# Editing a minibinder against a RidA family protein

The target is a RidA family protein from Phycisphaerae, possibly a single domain of it, and the starting design is a 64-residue helical minibinder. All structures and binding effects described here are inferred by computation, not observed in experiments.

Target sequence: MRRTNFDTGTPWEKKVGYSRAVRVGPHVFVTGTLAAGEDGRIVSPDAAEQADYIFQKIRETLQRAGADLEHVVRVRIYLLTLDDSEAVGEVHHRWFGGIRPCTTMLAISDLFTDEGRVEIEVDAVIHE

Starting binder sequence: GLAALLRMTPEEALAEISRYARNRSEAYDIIYKLMFAARKEGTEEGRRVIKFLKEVRRVLKRRR

The two are predicted to dock like this:
Amino acid sequence: MRRTNFDTGTPWEKKVGYSRAVRVGPHVFVTGTLAAGEDGRIVSPDAAEQADYIFQKIRETLQRAGADLEHVVRVRIYLLTLDDSEAVGEVHHRWFGGIRPCTTMLAISDLFTDEGRVEIEVDAVIHE
Amino acid sequence: GLAALLRMTPEEALAEISRYARNRSEAYDIIYKLMFAARKEGTEEGRRVIKFLKEVRRVLKRRR
């Protein structure tokens, strides 16, 4: 199978040695994504708005790799607190209610950000 | 101002924030809104307030 790496050109990608996404044949893996805008800053203090922005970024990344949201089979949602789970779950329903991927949502101890409340990664499989 | 928070301990600041929050979720919302306000100031003092608010968030997280 052919492998393609997709980057956004951030210094961190190069320093740590990771990609924004990797495609291997029909499989697309999108790296954990925060609600960071073009300036690298979190775009909103609101958990639901952060999740919405993240899914928009993930869709753009999937499209660069030749996929789209309908190909997503796995979603992992990392929250700093489960107190945000209802708000973020509602956003997930708006984006994926018609697709219904396998989704995990759980709390973690920290994120690489001051203002981030949620980080999301996805796996997709393009079926012909 | 937001610099008034720096005169408190994280526990005191959380107690003050909790007066305006009906639950833990609202307390988190207030903390993040304050972080954004401090960021908007773009000053060294604002950066110290953000660092302080991260400690307040940590205290809230430990109190289940």

The binder sits on a surface made mostly of loops. Its helix 3 runs from the target's D83, past R117, to the R41–P45 loop and E115. Its helix 4 lies along the target's D114, L80 and I108. Each variant makes one edit to the current lead, the best design so far.

## Along helix 3

The first variant is K33E, which reverses the charge of a binder lysine resting on the target's P45. If the binder undergoes this edit, its complex is predicted to form less readily, so K33 stays. The glutamate still rests on P45, while the binder's R39 gains a salt bridge to the target's E115 and its Y32 loses a hydrogen bond to the G116 backbone. Added negative charge may be unwelcome near such an acidic surface.

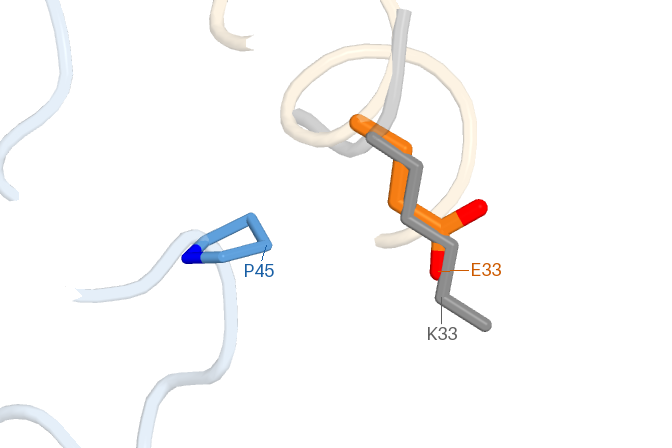
K33E beside the target's P45, with the old side chain in gray, the new one in orange and target residues in blue. Each close-up shows one of several predicted models, with close polar atoms joined by dashes; the text counts only contacts that most of the models share.

R24I puts a branched hydrocarbon in place of the binder arginine that pairs with the target's D83. In the event of this edit, predicted affinity drops sharply, and the variant is set aside. The binder can no longer be placed on the target with confidence. Isoleucine cannot form the salt bridge, which may anchor this end of the helix.

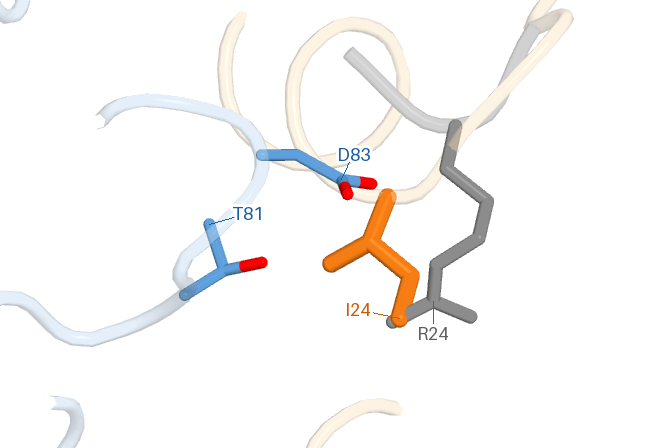
R24I with the target's T81 and D83.

Y32K replaces the binder tyrosine that lies against the target's P45, E115 and R117 and hydrogen-bonds to the G116 backbone. The variant is predicted to be strongly affinity-lowering, and Y32 remains. No reliable bound arrangement emerges. Lysine lacks the ring's broad face and would bring positive charge near R117, either of which could explain the loss.

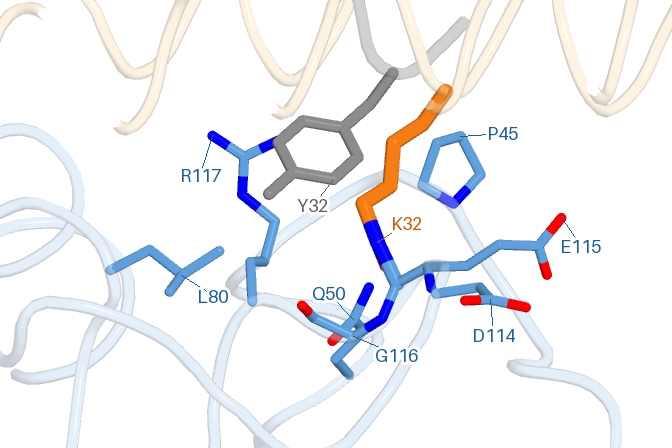
Y32K among target residues including P45, E115, G116 and R117.

Y28F removes the hydroxyl from a binder ring that sits on the target's T81 and D83. Assuming the binder acquires this edit, the complex is expected to be more stable, and the variant becomes the current lead. Phenylalanine touches the same residues, although the bond from the binder's Y32 to G116 drops out. The contacts do not explain the gain, but a hydroxyl with no partner on the target may have been costly to shield from water.

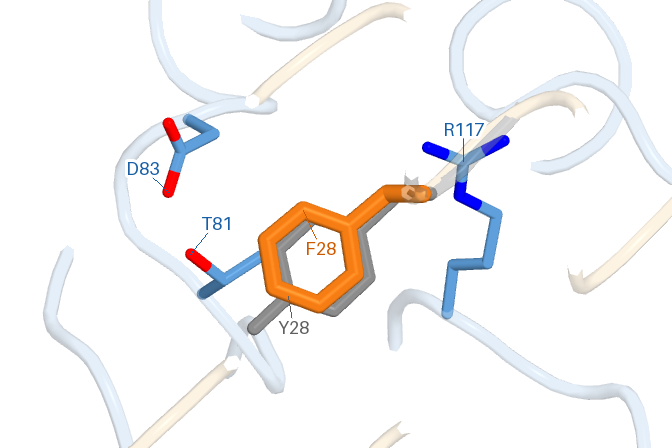
Y28F with the target's T81, D83 and R117.

## The R41–P45 loop and the backbone near L80

F36H alters the binder phenylalanine that spans the target's I42, V43, S44, P45 and E115. With this edit, the modelled complex forms less readily, so the current lead holds. Histidine reaches only S44 and P45. The binder's R39 gives up its hydrogen bond to the I42 backbone and pairs with the target's D114 and E115. A smaller, more polar ring seems to cover the loop too poorly for these salt bridges to compensate.

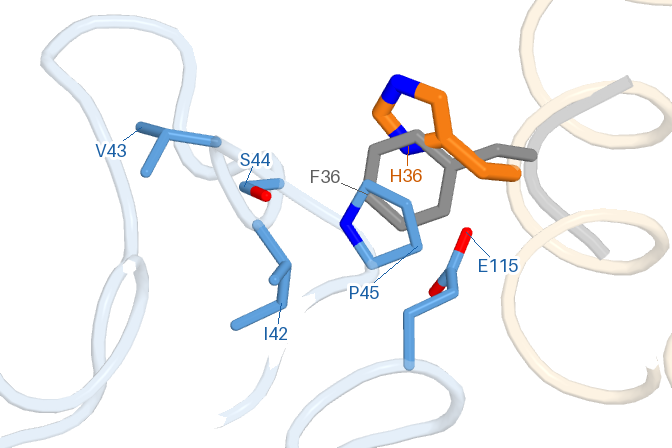
F36H against the target's I42–P45 stretch and E115.

On helix 4, K61Y replaces a binder lysine that hydrogen-bonds to the target backbone at L80, I108 and S109. Affinity will probably fall steeply in this event, and the edit is dropped. Tyrosine lies against L80 and T81 but makes none of those bonds. The binder's M35 also loses touch with E115, its R39 with the I42 backbone and its R57 with L80. The bulky ring likely leaves backbone groups unsatisfied and nudges the binder out of position.

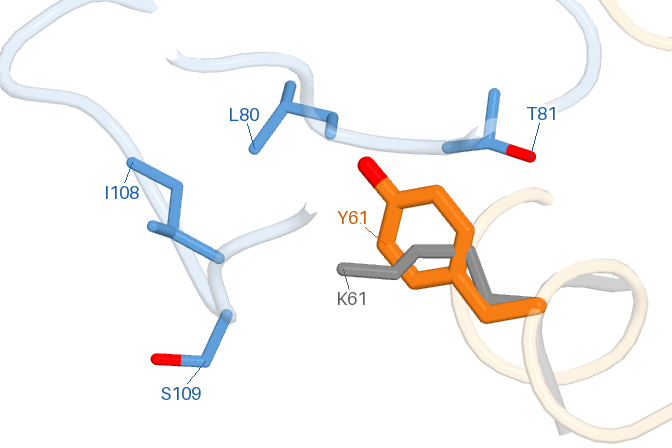
K61Y with the target's L80, T81, I108 and S109.

## Around D83, D84 and R117

S25K lengthens a binder serine that only grazes the target's D83. The prediction marks this variant as affinity-enhancing, and it becomes the current lead, carrying Y28F with it. Lysine lies along D83 and forms a salt bridge with the target's D84. Its reach and charge appear to suit this acidic pair well enough to outweigh repulsion from the nearby R117.

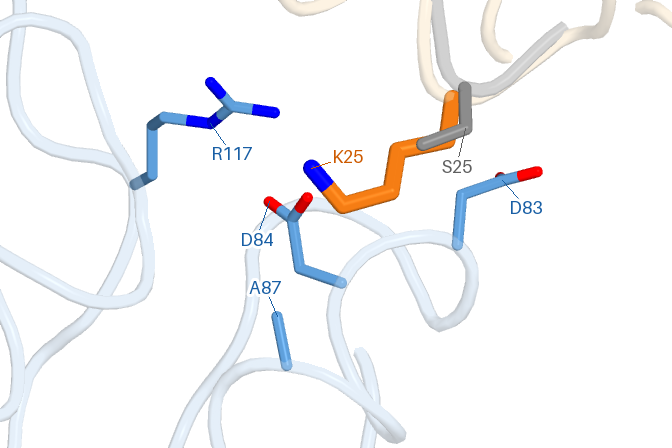
S25K near the target's D83, D84 and R117.

Y32R returns to the binder tyrosine, which in this lead touches the target's P45, E115 and R117 and again bonds to the G116 backbone. Assuming the binder takes this edit, the computed complex is far less stable, and Y32 is kept. As with lysine, the binder's placement becomes uncertain. Even arginine's flat, hydrogen-bonding tip seems a poor substitute for an uncharged ring next to R117.

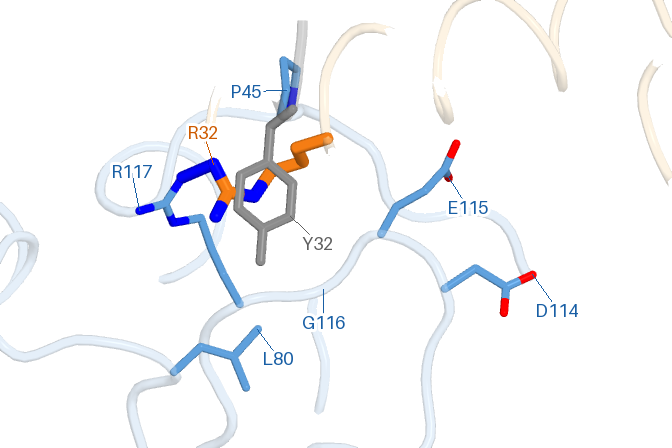
Y32R among target residues including P45, E115, G116 and R117.

D29S removes a binder aspartate that pairs with the target's R117 while sitting close to the like-charged D84. If the binder undergoes this edit, the complex is expected to form much less readily, so D29 stays. Serine makes no lasting contact. The binder's K25 also loses its bridge to D84, and its K33 leaves P45. The aspartate probably holds together a network of alternating charges, offsetting R117 so that K25 can settle nearby.

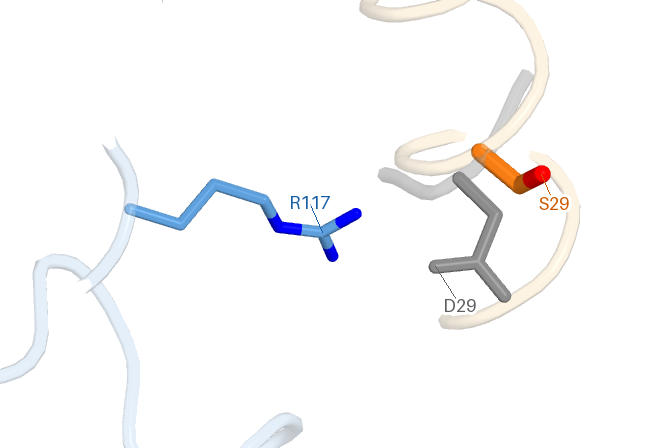
D29S opposite the target's R117.

## The loops on either side of the site

R57L changes a binder arginine on helix 4 that leans on the target's L80 and hydrogen-bonds to the D114 backbone. In the event of this edit, affinity will probably stay put, and the current lead is retained. Leucine finds no consistent partner, even with L80 close by, while the binder's K54 gains a bond to the T113 backbone. The arginine's contacts appear to be either minor or easily replaced.

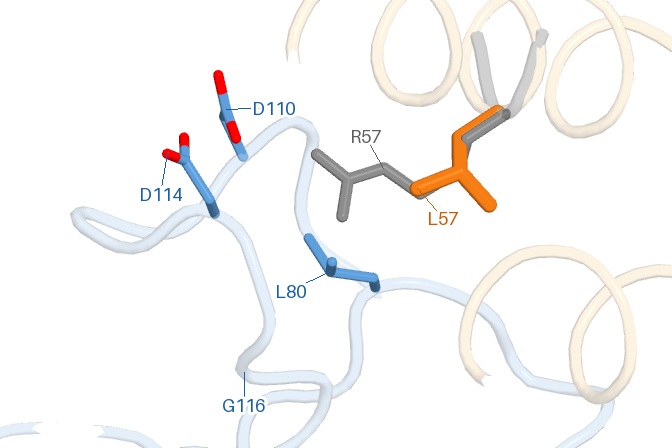
R57L with the target's L80, D110, D114 and G116.

F36L puts an aliphatic side chain where the binder's ring covers the target's I42–P45 stretch and E115. This variant is annotated in the predictions as heavily affinity-lowering and is not kept. Leucine holds S44, P45 and E115 but misses I42 and V43. The binder's R39 trades the I42 backbone for D114, and its K25 loses the bridge to D84. Since both leucine and histidine let go of I42 and V43, phenylalanine's reach seems to matter, and hydrophobicity alone is not enough.

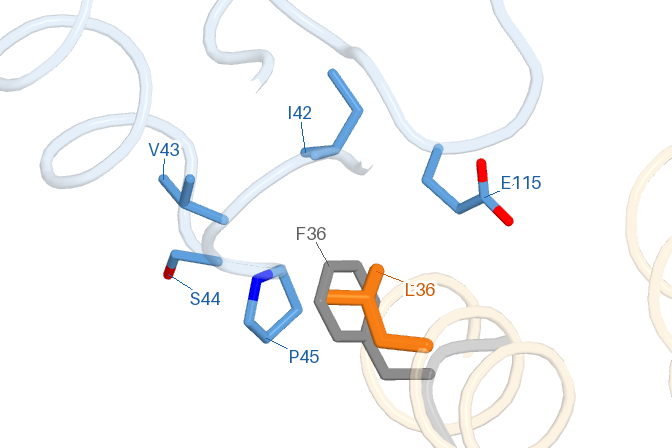
F36L against the target's I42–P45 stretch and E115.

K61Q puts a neutral amide in place of the binder lysine bonded to the target backbone at L80, I108 and S109. Assuming the binder acquires it, the complex is predicted to be more stable, and this variant takes over as the current lead, with Y28F and S25K included. Glutamine keeps the same backbone partners. Elsewhere, the binder's R24 bonds to T81, its R39 touches E115 and its K54 bonds to the T113 backbone, while its R57 releases the D114 backbone. An amide may satisfy this spot without the cost of partly burying a charge, and without tyrosine's bulk.

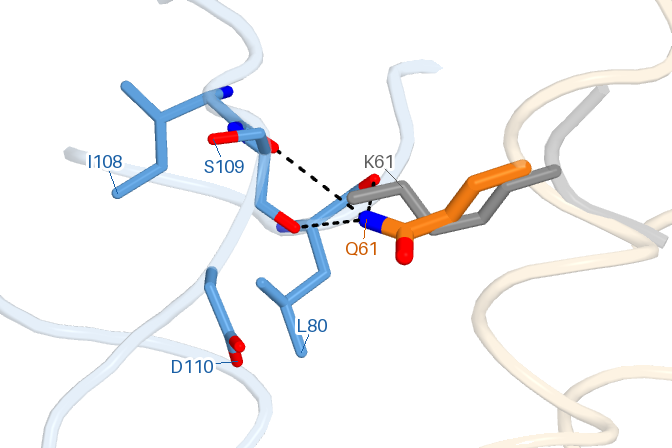
K61Q with the target's L80, I108, S109 and D110.

## Helix 3 from the acidic pair to P45

K25Q makes the same substitution at the binder lysine that lies along the target's D83, pairs with D84 and sits near R117. If the binder undergoes this edit, its complex will likely form less readily, so K25 stays. Glutamine still touches D83 and escapes the repulsion from R117, but it has no salt bridge to D84. Together with the serine comparison, this suggests that positive charge matters here beyond length alone.

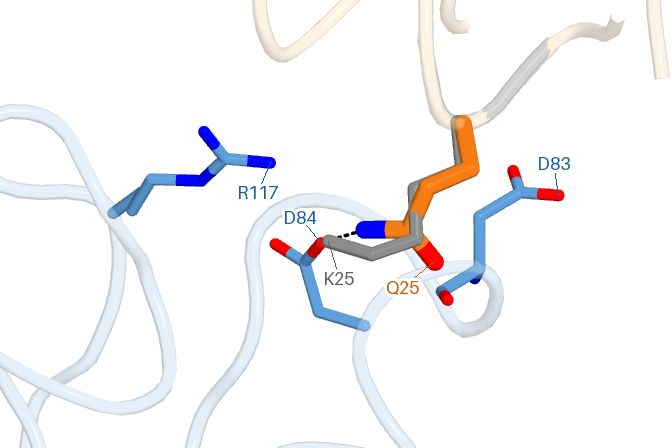
K25Q near the target's D83, D84 and R117.

Y32F removes the hydroxyl from the binder ring lying on the target's P45, E115 and R117. Predicted affinity holds about steady, and the current lead keeps its tyrosine. Phenylalanine touches the same residues, while the binder's R57 gains a bond to the S109 backbone and its R39 loses some contact with E115. Set against the lysine and arginine variants, this points to the uncharged ring as the useful feature, with the hydroxyl optional.

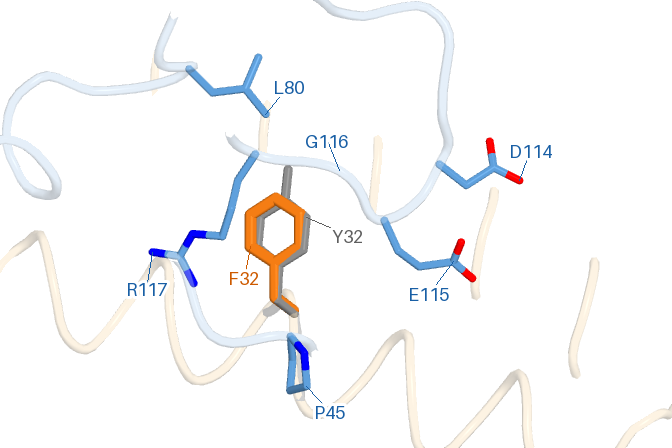
Y32F among target residues including P45, E115, G116 and R117.

F28Q exchanges the binder ring that now rests on the target's T81 for a flexible, polar side chain. The variant is computed to be strongly affinity-lowering, and F28 remains. Glutamine still touches T81, and the binder's Y32 regains its bond to G116, but the R24–T81, R39–E115 and K54–T113 contacts that came with K61Q are lost. The order of phenylalanine, then tyrosine, then glutamine suggests that a broad, nonpolar surface seats the helix best here.

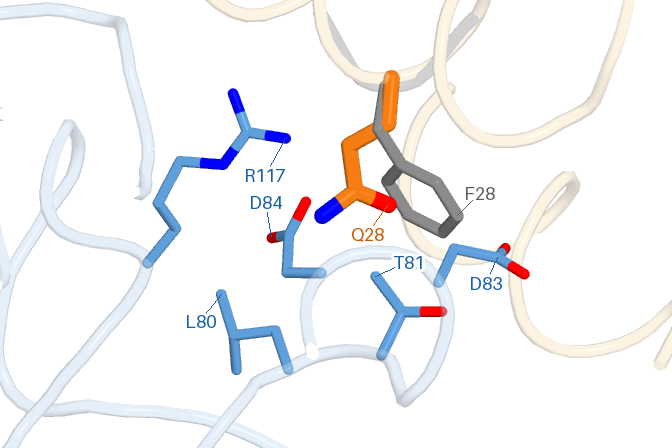
F28Q with target residues including L80, T81 and D83.

## Helix 4 along D110 and D114

K51N removes a binder lysine that forms a salt bridge with the target's D114 in the current lead. Assuming the binder acquires this edit, the modelled complex is about as stable as before, and the edit is not carried forward. Asparagine makes no sustained contact, and the binder's R39 loses its packing on E115 and its K54 the bond to T113. The bridge may add little because K54 also pairs with D114.

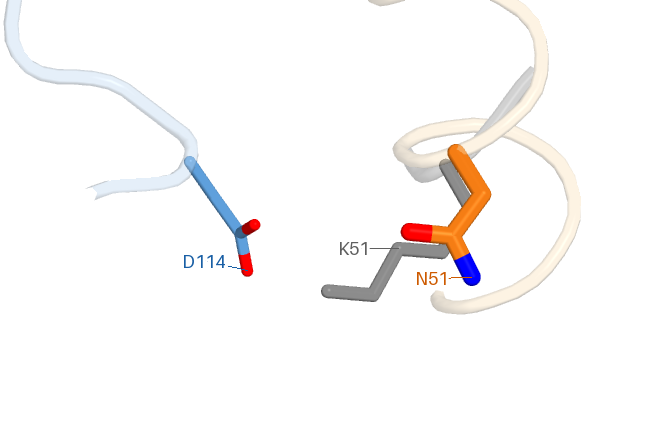
K51N opposite the target's D114.

R57Q neutralizes the binder arginine, which now leans on the target's L80 and pairs with D110. With this edit, the complex is expected to form about as readily, so the current lead stands. Glutamine only brushes L80. The binder's K54 shifts from T113 and its D114 salt bridge to pair with D110, and its Q61 settles against L80. As with leucine, neighbours seem able to make up for the missing arginine.

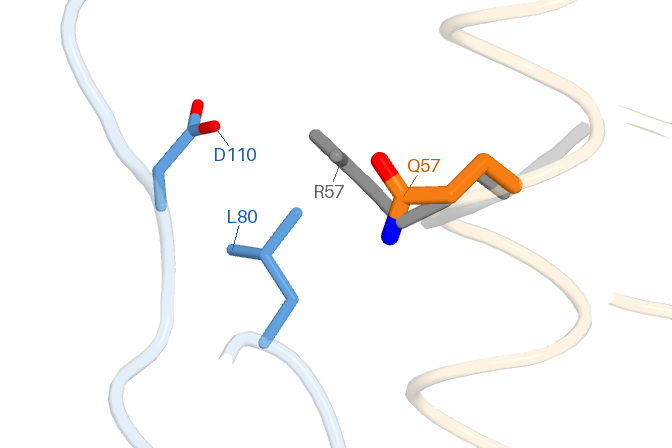
R57Q with the target's L80 and D110.

I50V shortens a binder isoleucine that touches the target's D114. In the event of this edit, affinity will probably change little, and I50 is kept. Valine still reaches D114, while the binder's R39 exchanges its bond to the I42 backbone for a salt bridge with D114. The extra carbon of isoleucine appears to contribute little against this polar residue.

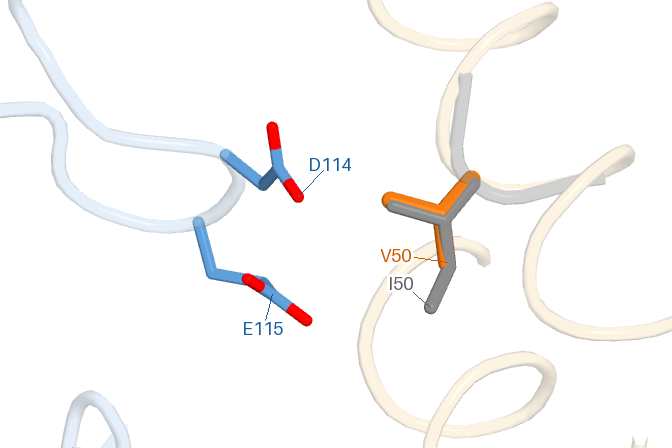
I50V with the target's D114 and E115.

## The resulting complex

The best design overall carries Y28F, S25K and K61Q. It is predicted to bind far better than the starting design, and its interface is modelled with confidence.

Final binder sequence: GLAALLRMTPEEALAEISRYARNRKEAFDIIYKLMFAARKEGTEEGRRVIKFLKEVRRVLQRRR

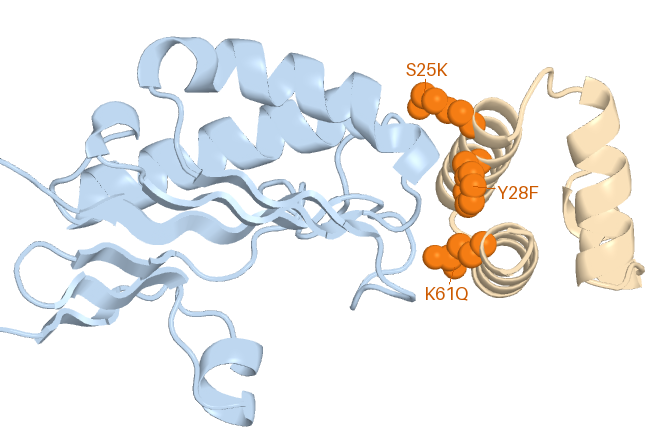
The whole final complex, with the target in pale blue, the binder in pale orange and the side chains that differ from the start as orange spheres.

## What this target wants from a binder

The predictions favor a row of aromatic rings on binder helix 3. Phenylalanine suits position 28, over the target's T81, and position 36, across its I42–P45 stretch. Position 32 takes tyrosine or phenylalanine against P45, E115 and R117. Glutamine at 28, lysine or arginine at 32, and histidine or leucine at 36 all carry a predicted cost.

Around the rings, the predictions favor matched charges: binder R24 for the target's D83, K25 for its D84 and D29 for its R117. Neutralizing these positions is best avoided, as is placing glutamate at binder position 33.

On helix 4, they favor a slim hydrogen-bonding side chain at position 61, facing the target backbone at L80, I108 and S109, with glutamine ahead of lysine and tyrosine far behind. Binder positions 50, 51 and 57 tolerate the substitutions tried, even where a salt bridge disappears, and so look like the places with the most freedom.